Mutating a minibinder against elongation factor P

The target is elongation factor P from Alphaproteobacteria, possibly a single domain of it.

Target sequence: MPQAGRLDTLPIGTYQCTLPGDASGPAWHRVPDADFTILNASSYEAKGSSGVYLLRGDLVTFTRGPLKGTTLERTGRIMLRERADDGTLGEMRCVRAGQAD

Starting binder: SEIEEFIKMMVEGFFEYFKENGGSPEEMPEAFLNNLDRAGLSKKLKKKGIKIFKKVAKKNDEEAVKALEKILKIIEKKAE

The predicted pose of the binder on its target:
């Protein structure tokens, strides 16, 4: 169970996001505009700009930068899921890939 | 500087988040100090970061300043 009030950081690396496909298209889609790279000190980069995130329990909130306002829920050590404004989990998943170049 | 601008962004983000979601007064300063350590900043840059934290905190939650100062005294005592 996530613990509210405990701040931590995500494993460093590039997280690649996908959505499931529908019956009339591919099985799943990359969402490159949602990709981000986690850095030291609660910083991240996305879309060529940097920002700040918070990880509290399993909840990731982007507080500054290009993804500001987005919330994800950590569902595994290196896997996050989109979280909607009403608190429900969305269909988008973001997974830490190998080392970024 | 870019580092000082980043620290300011981080601290403002912390206070905005906790304003909406709540938290204990020492939660923000503890996370802030851990982030400075993880960034590998020099003592000089860490001192600048602490000044930035206090400046932002005075606009948002002065109890966070007091909590930061308590944590710093504990750290200084352990470093003796």
């Amino acid at each position: 169970m996530p613990q509210a009030g405990r701040l931590d950081t995500l494993p460093i690396g590039t997280y690649q996001c996908t959505l499931p496909g529908d019956a009339s298209g591919p099985a799943w889609h990359r969402v490159p505009d949602a990709d981000f790279t986690i850095l030291n000190a609660s910083s991240y980069e996305a879309k060529g700009s940097s920002g700040v995130y918070l990880l509290r329990g399993d909840l990731v909130t982007f507080t500054r930068g290009p993804l500001k306002g987005t919330t994800l829920e950590r569902t595994g050590r290196i896997m996050l899921r989109e979280r909607a404004d009403d608190g429900t989990l969305g269909e988008m998943r973001c997974v830490r890939a190998g080392q970024a170049d | 500087s870019e580092i000082e601008e980043f620290i300011k962004m981080m601290v403002e983000g912390f206070f905005e988040y906790f304003k909406e979601n709540g938290g204990s007064p020492e939660e923000m300063p503890e996370a802030f100090l851990n982030n400075l350590d993880r960034a590998g900043l020099s003592k000089k840059l860490k001192k600048k970061g602490i000044k930035i934290f206090k400046k932002v905190a005075k606009k948002n939650d002065e109890e966070a300043v007091k909590a930061l100062e308590k944590i710093l005294k504990i750290i200084e005592k352990k470093a003796e």

All structures here are predicted, and every effect on binding is judged from those models rather than measured.

1. The binder's Glu16 and Glu27 form salt bridges with the target's Arg64 and Arg56, respectively. What happens with Glu16Gln and Glu27His? Result: The variant scores far below the starting design, with no reliable pose. Removing two negative charges that face arginines is the likely cause.

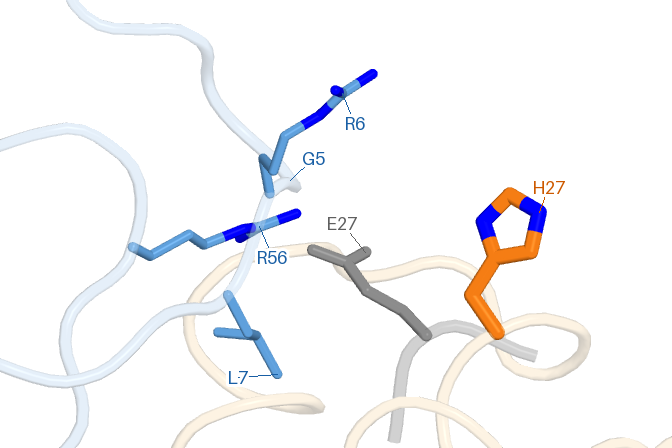
Glu27His, laid onto the earlier pose near target Arg6 and Arg56, with the old side chain gray, the new one orange and target residues blue. Here and below, any dashes link polar atoms that lie close in one sampled model; the text follows the consensus of the predictions, so the two can differ.

2. In the binder's first helix, Phe6 rests on target Ser43 and Val52, Met9 on Arg64, and Phe14 on Leu54. How do Phe6Thr, Met9Val and Phe14His fare? Result: The modelled interface deteriorates sharply, leaving no dependable placement. Smaller or more polar side chains probably cover this surface poorly.

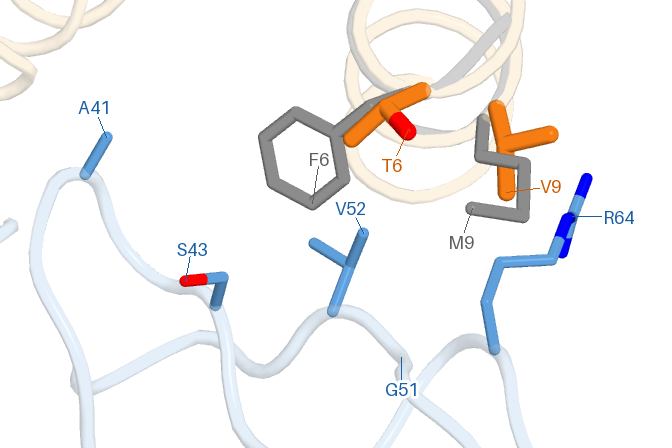
Phe6Thr and Met9Val, laid onto the earlier pose near target Ser43, Val52 and Arg64.

3. What if Phe14Tyr and Glu16Phe alter the contacts with target Leu54 and Arg64? Result: Predicted affinity decreases greatly, and the pose is uncertain. Either the added hydroxyl beside a leucine or the lost charge could be responsible.

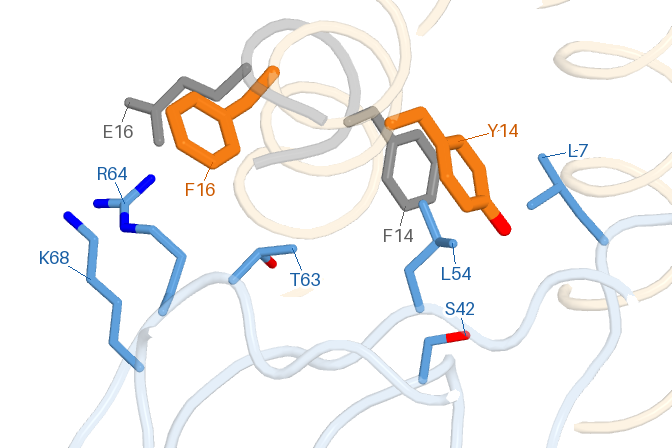
Phe14Tyr and Glu16Phe near target Leu54 and Arg64.

4. Binder Ala39 grazes target Ala41. What comes of Ala39Gly with Phe14Arg and Glu16Phe, at the Leu54 and Arg64 contacts? Result: This scores far below the starting design and finds no convincing pose. A charge against Leu54 may be costly, though Glu16Phe is shared with the previous trial.

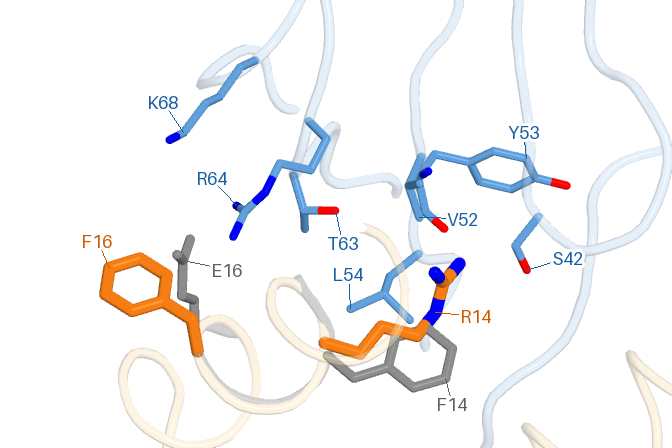
Phe14Arg and Glu16Phe, laid onto the earlier pose near target Leu54 and Arg64.

5. Binder Gly13 barely reaches target Thr63 and Arg64, while Asn35, in the second helix, lies against Ala41 and hydrogen-bonds to Ser42. What do Gly13Asp and Asn35Ile do? Result: The modelled interface improves, and this becomes the working design. Asp13 hydrogen-bonds to Thr63 and forms a salt bridge with Arg64, which Glu16 releases. Ile35 covers Thr9, Ala41 and Ser42, and binder Ala39 settles against Ala41. Either mutation, or both, could supply the gain.

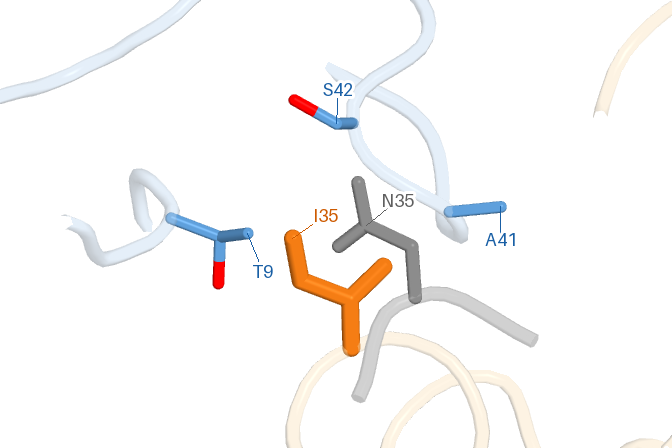
Asn35Ile near target Thr9, Ala41 and Ser42.

6. Binder Glu12 pairs with target Arg64, Phe14 touches Leu54, and Phe18 contacts Leu7 and Arg56. What follows from Glu12Asn, Phe14Lys and Phe18Ile? Result: Predicted affinity decreases steeply, with no trustworthy pose. An acid and two rings disappear together, so their costs cannot be separated.

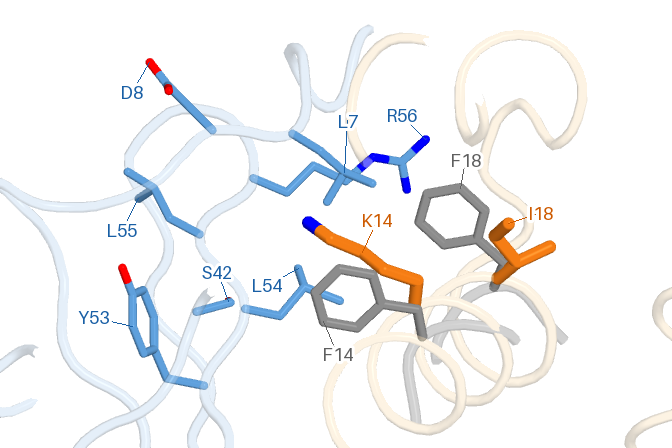
Phe14Lys and Phe18Ile, laid onto the earlier pose near target Leu7, Leu54 and Arg56.

7. Binder Ile35 sits on target Thr9, Ala41 and Ser42. How does Ile35Met alone compare? Result: It scores far below the working design, and its placement is unreliable. Both residues are hydrophobic, so shape probably matters: long, flexible methionine may fit this patch less well than compact isoleucine.

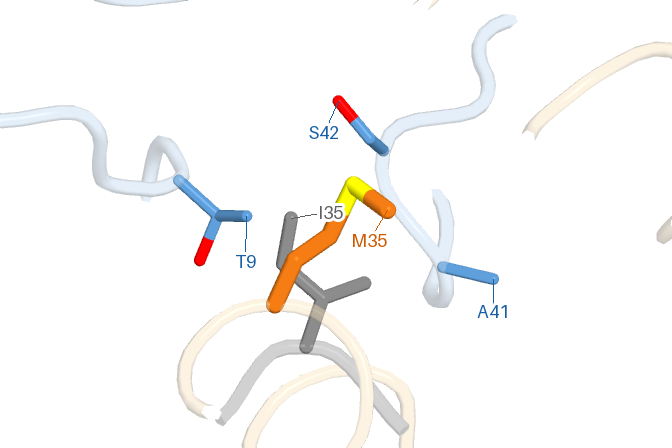
Ile35Met, laid onto the earlier pose near target Thr9, Ala41 and Ser42.

8. Binder Tyr17 lies across target Leu54 and Arg56, while Arg38 pairs with Asp8 and hydrogen-bonds to Thr9. What about Tyr17Ser with Arg38Met? Result: The modelled interface deteriorates greatly, and no clear pose emerges. Serine presumably cannot replace the ring's surface, nor methionine the arginine's polar bonds.

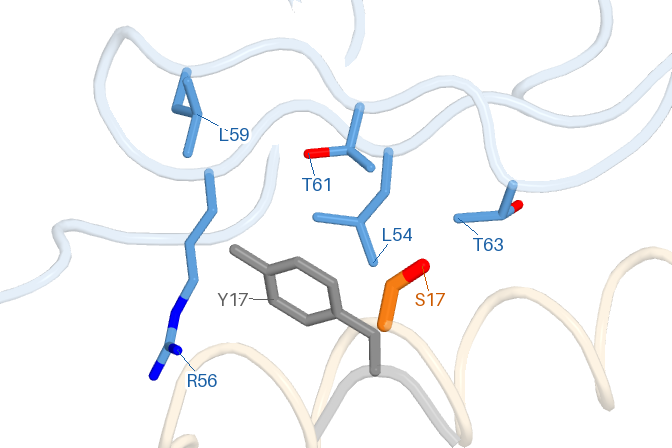
Tyr17Ser, laid onto the earlier pose near target Leu54 and Arg56.

9. Binder Ala31, in the second helix, presses on target Leu7. What does Ala31Gly change? Result: Predicted affinity increases greatly, and the variant becomes the working design. Gly31 hardly touches Leu7, but binder Phe14 now reaches it. Although glycine usually destabilizes helices, removing the methyl group may let Leu7 nestle closer to the first helix.

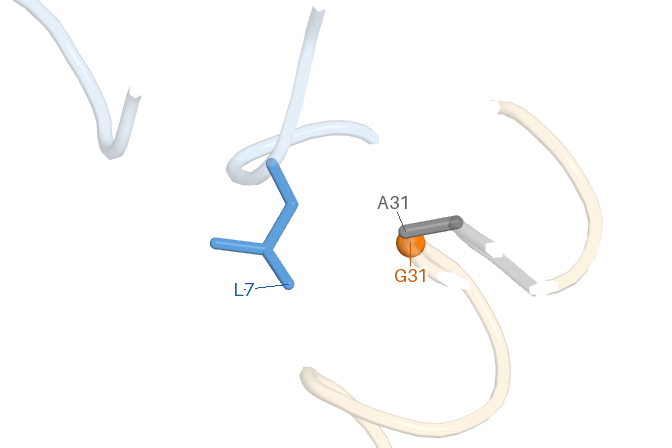
Ala31Gly beside target Leu7.

10. With binder Phe14 on target Leu7 and Leu54, and Gly31 just brushing Leu7, how do Phe14Ile and Gly31Phe perform? Result: The pair scores below the working design. Phe31 contacts Leu7, Asp8 and Thr9, but Ile14 keeps only Leu54. Binder Ile35 loses Thr9, and Ala39 loses a backbone hydrogen bond to target Asn40. The new ring may wedge the partners apart.

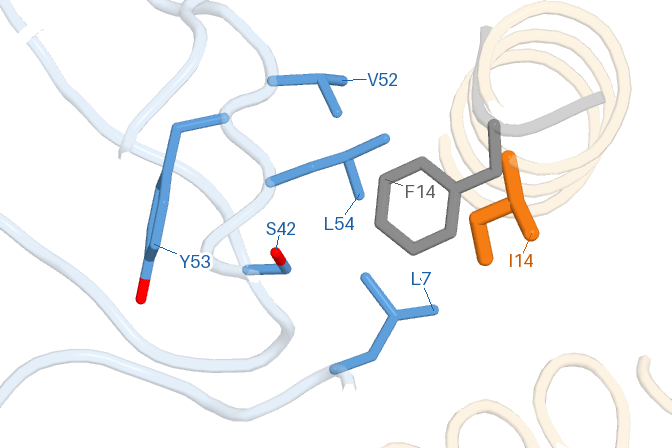
Phe14Ile near target Leu7 and Leu54.

11. Binder Gly23, in a loop, skims target Arg56, and Asn34 skims Leu7 and Asp8. What is the effect of Gly23Trp and Asn34Tyr? Result: The modelled interface deteriorates. Tyr34 rests on Asp8, but Trp23 gains no real contact and binder Tyr17 leaves Arg56. The added bulk seems to disturb existing packing.

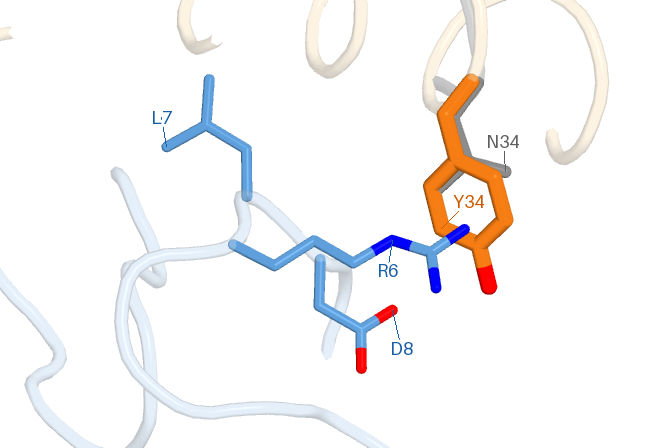
Asn34Tyr near target Arg6, Leu7 and Asp8.

12. Binder Ser24 lightly touches target Gln3, as does Glu30, which also brushes Gly5. What happens with Ser24Ala and Glu30Gln? Result: Predicted affinity is about unchanged, and the working design stays. Neither new residue holds a steady contact, and binder Phe6 slips off target Ala41. These peripheral positions apparently contribute little.

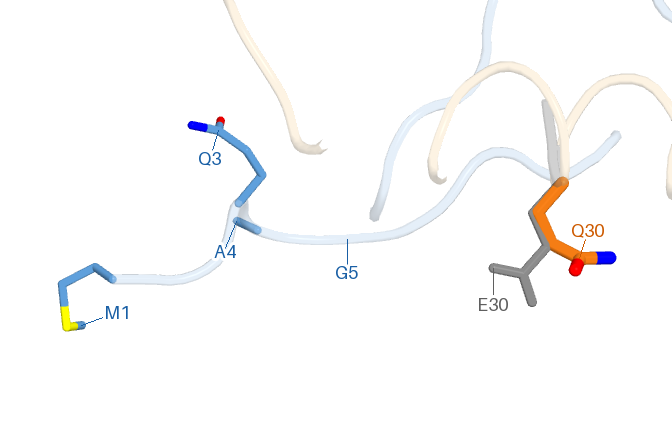
Glu30Gln near target Gln3 and Gly5.

13. Binder Lys46, in the third helix, has no lasting contact with the target. What does Lys46Ile bring? Result: It scores about level with the working design and is not kept. Ile46 also stays clear of the target, which probably explains the indifference.

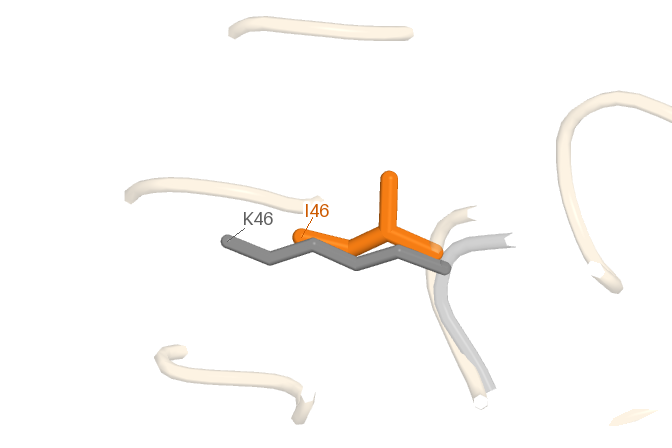
Lys46Ile, with no target residue close enough to draw.

14. Binder Asp13 bonds to target Thr63 and Arg64, while Gly23 sits at the edge of Arg56. How do Asp13Thr and Gly23Asn fare? Result: Predicted affinity decreases sharply. Thr13 merely leans on Arg64, and Asn23 still only skims Arg56. Binder Phe14 gains Val52, but Glu12 loses its salt bridge and Tyr17 leaves Arg56. Losing both acid pairings with Arg64 plausibly explains much of the drop.

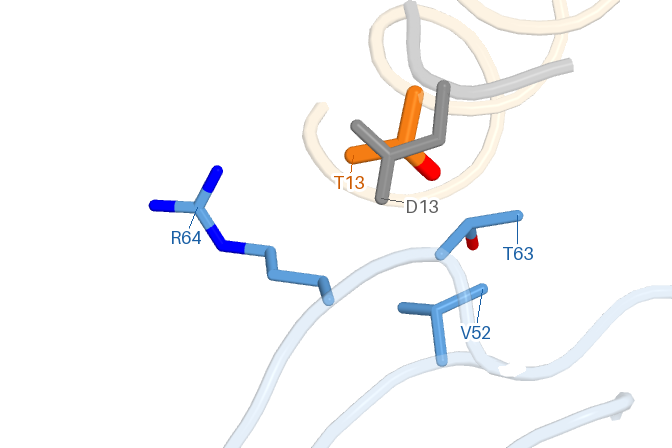
Asp13Thr near target Thr63 and Arg64.

15. Binder Phe14 spans target Leu7 and Leu54, and Met28 grazes Leu7. What comes of Phe14Gly and Met28Arg? Result: The modelled interface deteriorates badly. Gly14 scarcely reaches Leu54, Arg28 finds no steady partner, and the pose shifts. Binder Ile35 gains Leu7, but Met10 loses Val52, Tyr17 loses Thr61, and Ala39 loses its bond to Asn40. Removing the ring probably leaves a central hollow.

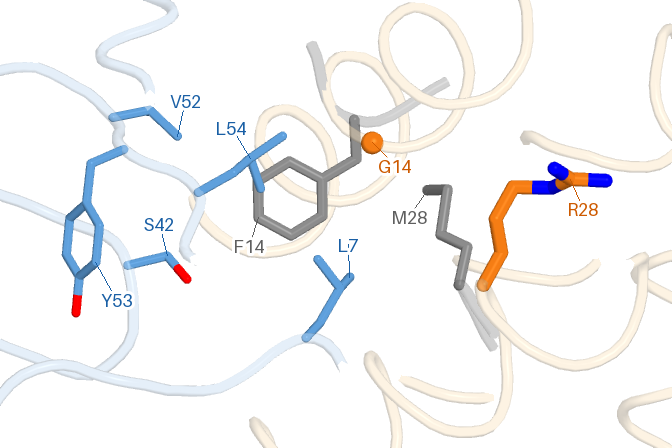
Phe14Gly and Met28Arg with target Leu7 and Leu54.

16. Binder Phe6 covers target Ala41, Ser43 and Val52, while Glu27 touches Arg6 and pairs with Arg56. What about Phe6Leu with Glu27Gln? Result: The variant scores below the working design. Leu6 retains only Ser43, and Gln27 offers Arg56 a hydrogen bond in place of the salt bridge. Both substitutes likely hold less firmly.

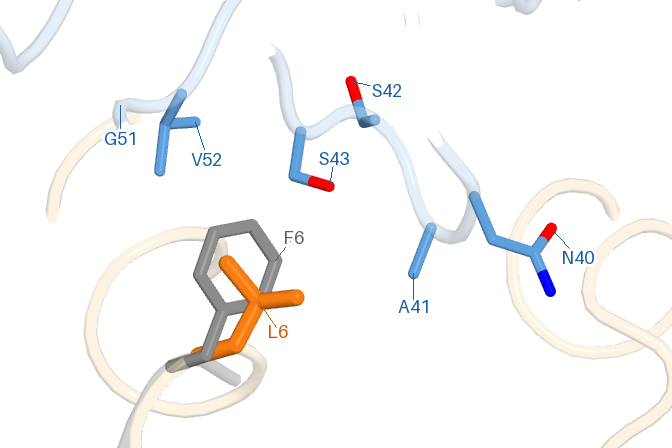
Phe6Leu near target Ala41, Ser43 and Val52.

17. Binder Phe14 lies on target Leu7 and Leu54, Met28 barely meets Leu7, and the terminal Glu80 has no steady target contact. What do Phe14Met, Met28Ile and Glu80Gln do? Result: Predicted affinity increases, making this the working design. Met14 keeps both leucines, Ile28 and Gln80 make no steady contact, and binder Arg38 now also lies against target Asp8. Flexible methionine may fit the leucines better, but the contacts change little and no mutation is isolated.

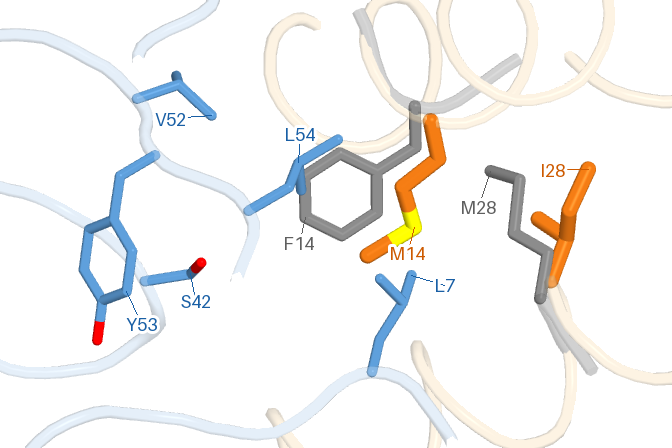
Phe14Met and Met28Ile with target Leu7 and Leu54.

18. Binder Asp13 engages target Thr63 and Arg64, and Ile35 covers Thr9, Ala41 and Ser42. How do Asp13Ala and Ile35Val compare? Result: The modelled interface deteriorates. Ala13 makes only glancing contacts, and Val35 loses Ser42. Binder Glu16 takes over from Glu12 on Arg64 and Met9 gains Val52, while Arg38 loses its packing on Asp8 and its hydrogen bond to Thr9. The smaller side chains probably leave both sites underfilled.

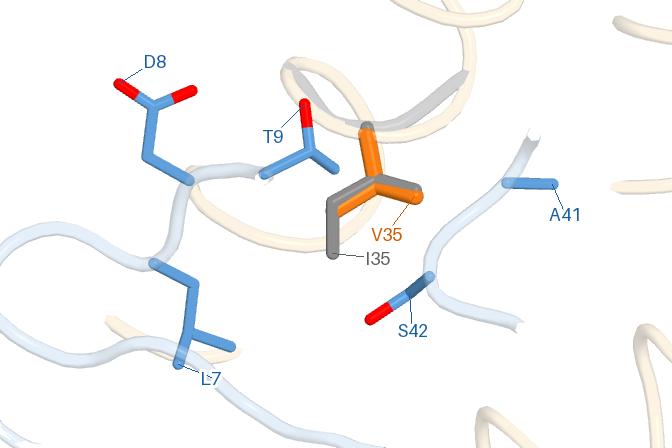
Ile35Val near target Thr9, Ala41 and Ser42.

The best design is that of trial 17, carrying Gly13Asp, Phe14Met, Met28Ile, Ala31Gly, Asn35Ile and Glu80Gln. It scores far above the start, and its interface is predicted with confidence.

Final binder: SEIEEFIKMMVEDMFEYFKENGGSPEEIPEGFLNILDRAGLSKKLKKKGIKIFKKVAKKNDEEAVKALEKILKIIEKKAQ

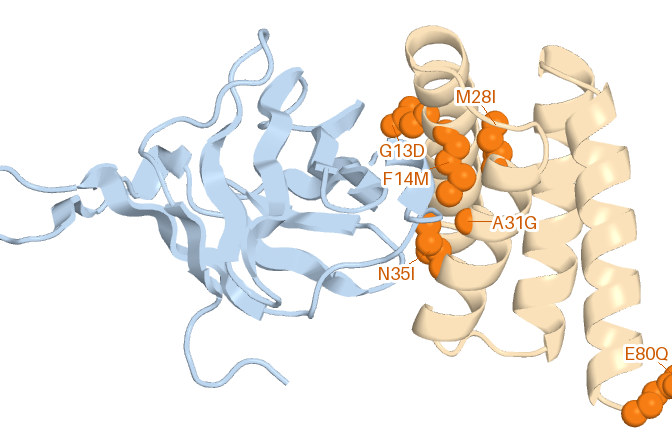
The final complex, with the target pale blue, the binder pale orange and side chains that differ from the start as orange spheres.

What does this target want from a binder? The predictions favor hydrophobic cover for its Leu7, Val52 and Leu54, supplied by binder Phe6, Met10, Met14, Tyr17 and Phe18, with glycine at position 31 leaving room for Leu7. They favor acids facing its arginines: Glu12 and Asp13 for Arg64, and Glu27 for Arg56, which also bonds to the binder's Gly22 backbone. Along the second helix, they favor isoleucine at 35 against target Thr9, Ala41 and Ser42, with Asn34 and Arg38 making polar bonds to Asp8.

The models argue against methionine at 35 and any added bulk at 31, the two points tested by single mutations. Evidence from combined mutations also discourages polar, charged or very small residues at 14, shrinking the rings at 6, 17 and 18, and neutralizing the acids that pair with the target's arginines.